Engineer: The target is bacterial aspartate 1-decarboxylase: MPVSVEVLYSKIHRAVVTDANLNYQGSITIGKSLAQAAHLHPWMKVDVLNVNNGARFTTYVIVSEEEGTICVNGAASRLVHVGDVVIIVAYALMDLEQVRQHQPFIVFVGDNNQIKENDV

The starting minibinder is: GEEEARAHARRNVANLDRLARNPEESPEDLRRIAGVVFNYLARKDPEKARAFVEELPSVEVLREKAAYLRGQQ

Backbone model:
């Protein structure tokens, strides 16, 4: 049996929390364009790291048509404030042999939590 | 209401003030963060957006950004 390992699949780097909603099921709502750029689909497991307070929590993705949205829902909303900077990471299970050719999707954000242009 | 919008604004600007006290946090990033929050609120709840921009000058590094954002309303 080949060895499988967990590797970084995608990362949204330094997105800004736009909302926190205690009265909704636990999740993180991400605007459609940003989610697509990070190859995040509804129900995918993500970890969220809050740069401001050091919290790390696990939740799942919901995708919104409202661009620029980063909304932490449910009990985890108590771990963020609007304006906090977060790193959102997803991991994939991958055969060790495939890791050498793996390139994670790394998304940097700019104004309005939009995808930052290439640095050309 | 107006009271709720002001309370919301004070909480969110207080978070920016806390960030501004961290010497590793760049003023440019703080201005970007303020812009992201304002633009989101302007689409979702204009009353909260107005209250937010009125409170922003309480954070010194954000005074010019607040004036800029106010002109965008």

Analyst: The structures and binding effects here are all model predictions, so experiments might show something different.

Engineer: Does changing the binder's N to D at position 15 and R to S at 18 make the association less stable?

Analyst: Yes, it is predicted to be less stable, and the starting design stays as the template. In helix 1, N15 hydrogen-bonds to target D84, while R18 has no steady partner. The variant has no reliable pose, plausibly because D15 and target D84 repel each other.

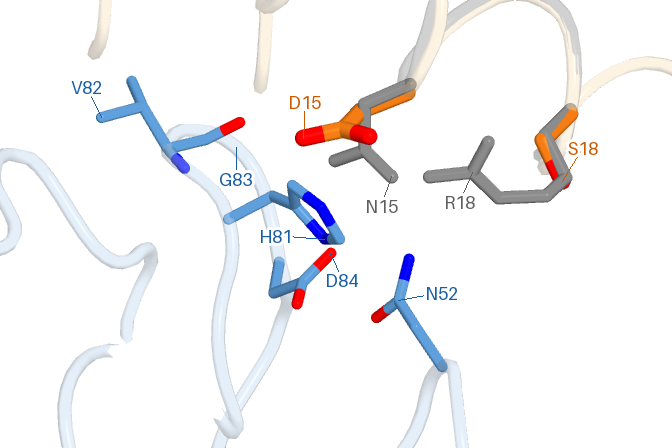
N to D at 15 and R to S at 18, overlaid on the template's pose near target V82 and D84, with old side chains gray, new ones orange and target residues blue. In every panel, a dashed line is a polar contact in that particular model; a bond that most other predictions lack is treated as absent in the text.

Engineer: Do I to F at position 33 and V to N at 36 damage the interface?

Analyst: Yes, predicted binding suffers. In helix 2, I33 rests against target V16 and V85, and V36 against target V16, D111 and N112. No dependable pose emerges. Phenylalanine may crowd the valines, or asparagine may pack poorly.

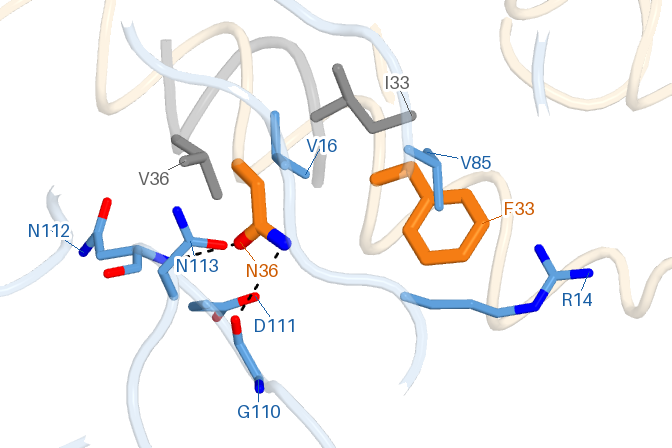
I to F at 33 and V to N at 36, near target V16, V85 and N112.

Engineer: Are N to E at position 12 and L to D at 19 likely to strengthen binding?

Analyst: No, they are expected to weaken it. In helix 1, N12 only grazes target V82, and L19 target N52. The variant's placement is uncertain, and such light contacts don't explain the loss.

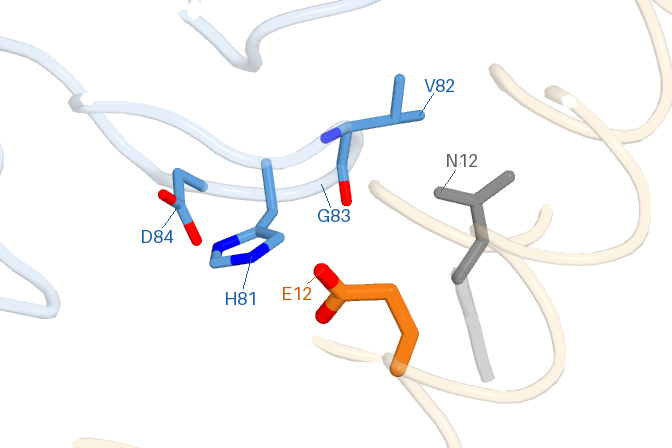
N to E at 12, overlaid on the template's pose near target H81 and V82.

Engineer: Should N to T at position 15 with I to V at 33 be considered a gain-of-binding variant?

Analyst: No, it loses predicted binding and has no convincing pose. The shorter side chains may fall short of the target, threonine missing D84 and valine loosening the packing against V16 and V85.

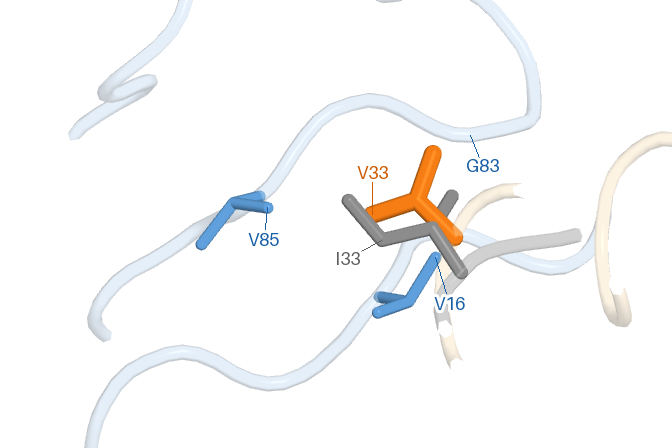
I to V at 33, near target V16 and V85.

Engineer: Is R to Y at position 32 with K to H at 44 an improvement over the template?

Analyst: No, it's a predicted step backward, with no clear pose. In helix 2, R32 lies against target G110, close to the like-charged target R14, and K44 forms a salt bridge with target E66. Histidine is mostly neutral, so losing that bridge may outweigh any relief from repulsion.

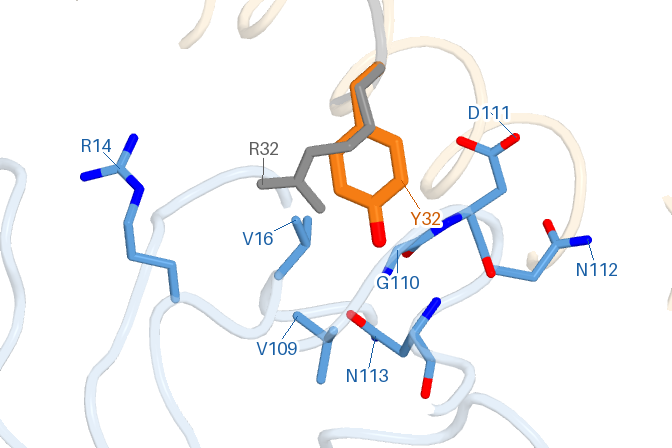
R to Y at 32, overlaid on the template's pose near target R14 and G110.

Engineer: Does V to F at position 36 make the association less stable?

Analyst: Yes, computed stability falls. Valine fits against target V16, D111 and N112, whereas the phenylalanine variant cannot be placed reliably. This lone change suggests there is too little room for a ring.

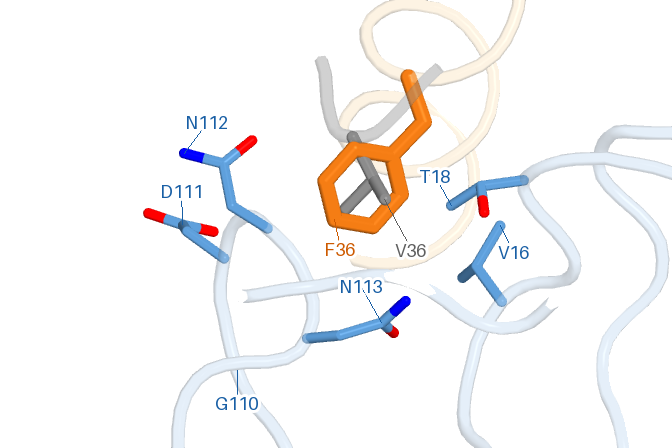
V to F at 36, near target V16, D111 and N112.

Engineer: Can you tell me whether N to K at position 15 and V to L at 36 damage the interface?

Analyst: Yes, binding is expected to suffer, and the pose is unresolved. Lysine could in principle pair with target D84, but may be too long to replace asparagine's hydrogen bond. Leucine may also crowd the space beside target V16.

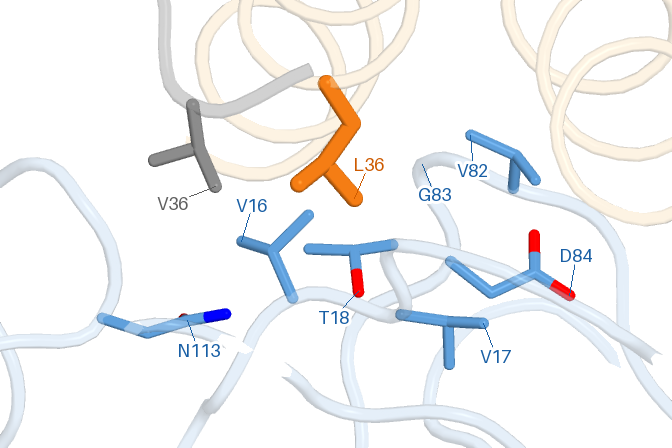
V to L at 36, overlaid on the template's pose near target V16 and T18.

Engineer: Is Y to P at position 40 likely to strengthen binding?

Analyst: No, the prediction is weaker binding. Y40 lies against target T18 and D19, and the variant has no trustworthy pose. Proline removes that broad ring and, lacking a backbone NH, may disturb helix 2.

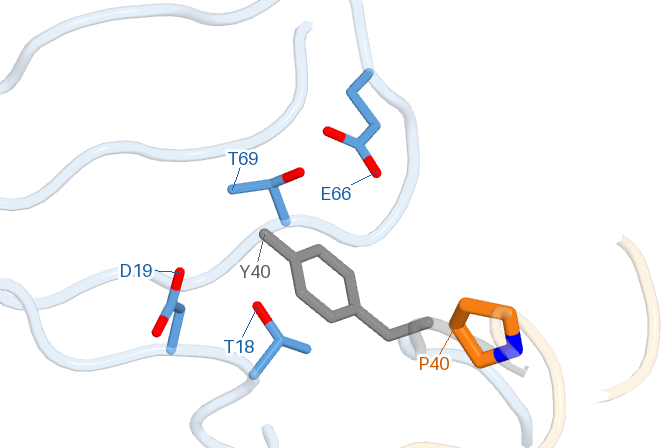
Y to P at 40, near target T18 and D19.

Engineer: Does N to F at position 12 with V to T at 36 count as a gain of binding?

Analyst: Yes, it gains predicted binding and becomes the template. F12 packs against target V82, which asparagine only brushes. T36 keeps valine's contacts with target V16 and N112, loses D111, and hydrogen-bonds to the N112 backbone. Threonine offers a hydroxyl within valine's shape, though either change could be responsible.

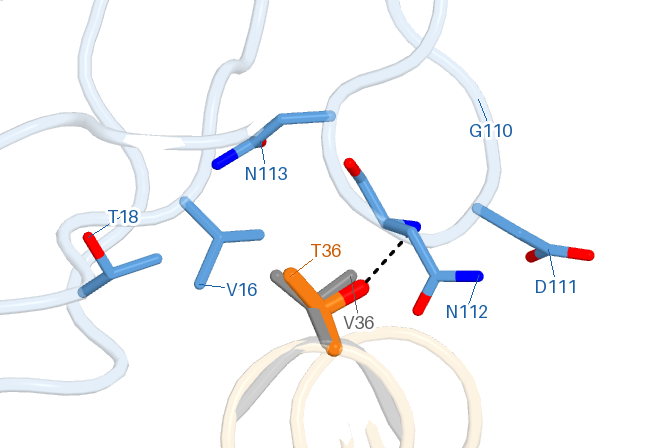
V to T at 36, near target V16 and N112.

Engineer: Is T to Q at position 36 with Y to D at 40 an improvement over that template?

Analyst: No, it's a large predicted step backward, without a reliable pose. Glutamine may be too long to reproduce threonine's bond to target N112. Aspartate gives up the ring lying against target T18, D19 and T69, and may repel D19.

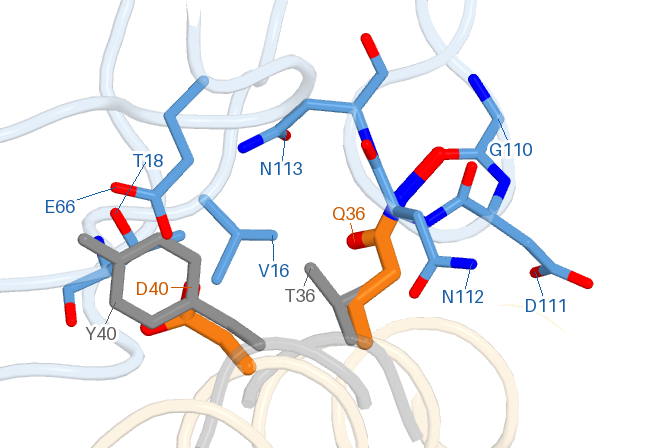
T to Q at 36 and Y to D at 40, near target V16, T18 and N112.

Engineer: Does F to D at position 12 make the association less stable?

Analyst: No, the modelled association becomes far more stable, and D12 enters the template. Both side chains sit against target V82, so the contacts don't explain the gain. An aromatic ring appears unnecessary here.

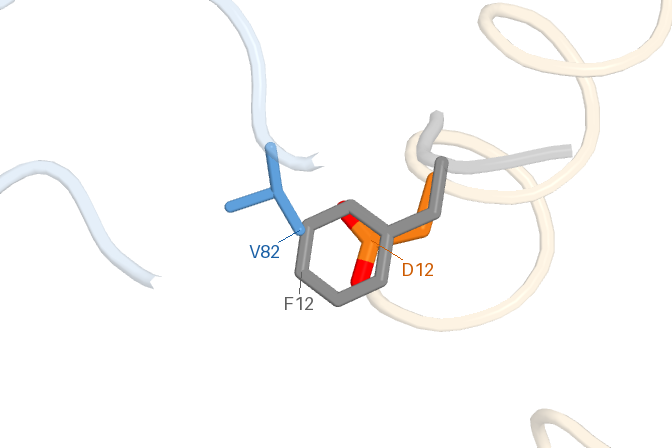
F to D at 12, beside target V82.

Engineer: Do N to I at position 15 and V to I at 37 damage the interface?

Analyst: Yes, predicted binding suffers greatly, and the pose becomes uncertain. N15 touches target H81 and hydrogen-bonds to target D84 and the V82 backbone, bonds that isoleucine's side chain cannot make. In helix 2, V37 already meets target V82, so extra bulk may crowd it.

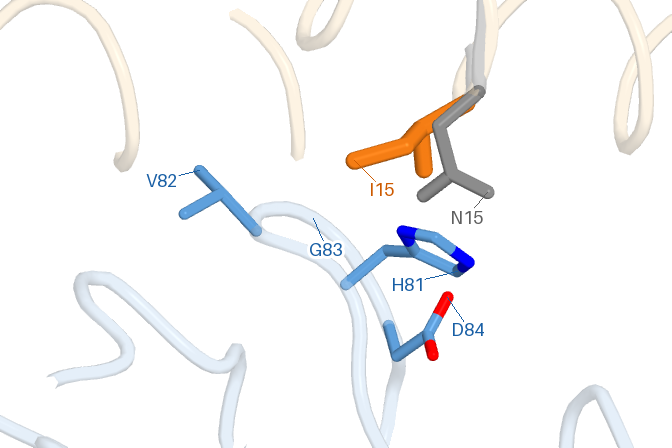
N to I at 15, overlaid on the template's pose near target H81, V82 and D84.

Engineer: Are D to S at position 12 and I to L at 33 likely to strengthen binding?

Analyst: No, they are expected to weaken it sharply, leaving no dependable pose. D12 contacts target V82, and I33 nestles against target V16, G83 and V85. Leucine's different branching may spoil that fit, although serine could contribute too.

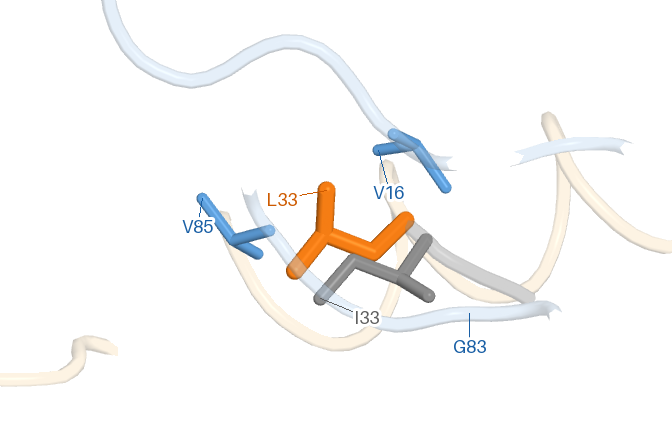
I to L at 33, near target V16, G83 and V85.

Engineer: Should L to M at position 19 with E to P at 60 be considered a gain-of-binding variant?

Analyst: Yes, it gains computed binding, and both changes carry forward. L19 packs against target N52, while M19 only skims target N52 and G83. Position 60, in helix 4, has no steady target contact either way. The contacts leave this gain unexplained.

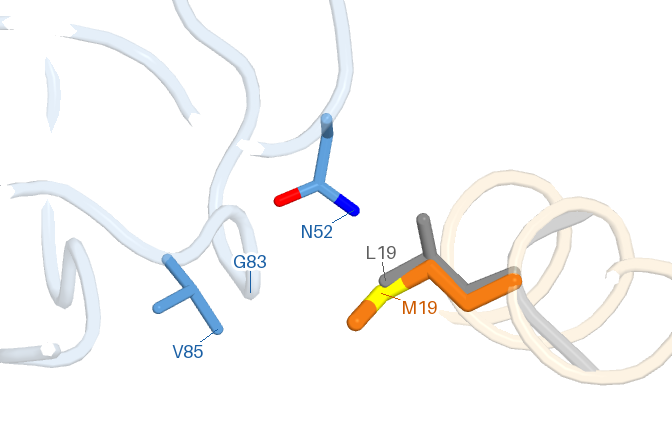
L to M at 19, near target N52 and G83.

Engineer: Is D to I at position 12 with P to K at 23 an improvement over the template?

Analyst: Yes, a predicted improvement, and both are kept. Like aspartate, I12 contacts target V82, and its hydrocarbon side chain may suit valine better. Loop position 23 has no steady target contact before or after. Nearby, binder M19 now packs against target N52, binder E24 hydrogen-bonds to that same residue, and binder E25 gains a salt bridge with target R14. Removing proline may let the loop settle, but neither change is isolated.

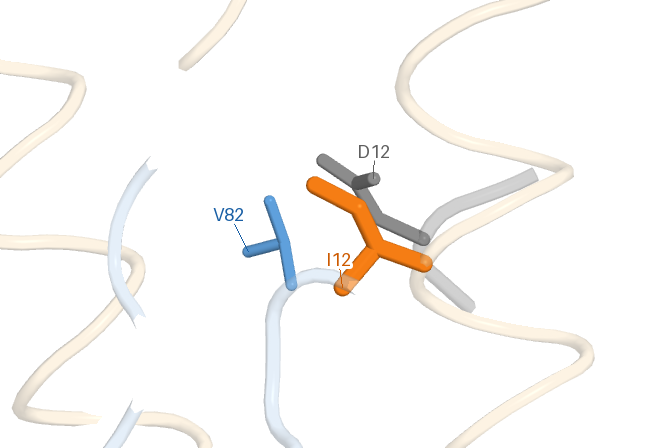
D to I at 12, beside target V82.

Engineer: Do A to G at position 9 and E to A at 55 make the association less stable?

Analyst: No, predicted stability is about the same, and the template is unchanged. These positions, in helices 1 and 3, make no lasting target contact in either form, which may explain the tolerance.

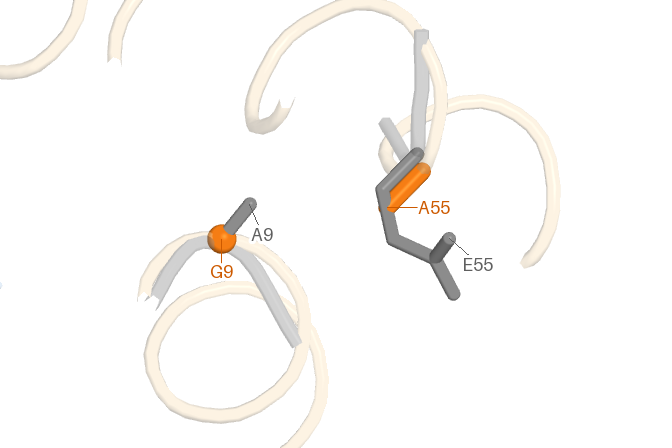
A to G at 9 and E to A at 55, with no target residue close enough to draw.

Engineer: Which design is best overall?

Analyst: The one carrying I12, M19, K23, T36 and P60, which has a confidently modelled interface and is predicted to bind far better than the start: GEEEARAHARRIVANLDRMARNKEESPEDLRRIAGTVFNYLARKDPEKARAFVEELPSVPVLREKAAYLRGQQ

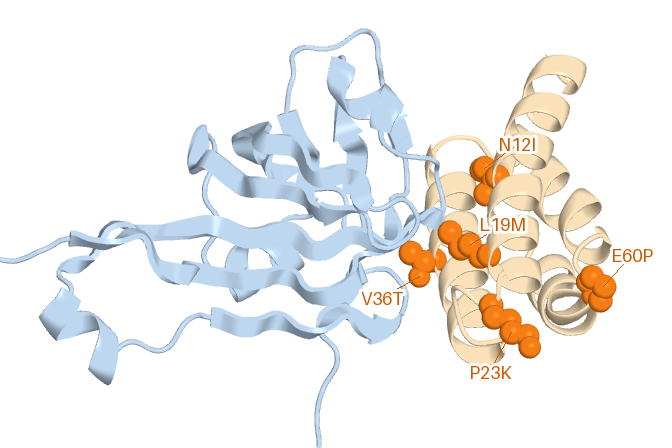
The final complex, with the target pale blue, the binder pale orange and side chains that differ from the start as orange spheres.

Engineer: What does this target want from a binder?

Analyst: The predictions favor closely fitted packing supported by hydrogen bonds. On helix 2, that means beta-branched side chains: I33 against target V16 and V85, V37 against target V82, and T36 bonding to the target's N112 backbone. Y40 supplies a ring across target T18, D19 and T69. On helix 1, they favor N15's amide for target D84 and the V82 backbone, while position 12 accepts quite different side chains. Around this core, the binder's acidic E25 and D29 pair with target R14, and its basic R18, R32 and K44 with target D84, D111 and E66, respectively.

The predictions most directly disfavor phenylalanine at 36 and proline at 40. Paired changes also argue, less certainly, against lengthening the side chain at 36, putting an acid at 40, or replacing N15 or I33, even with similar residues.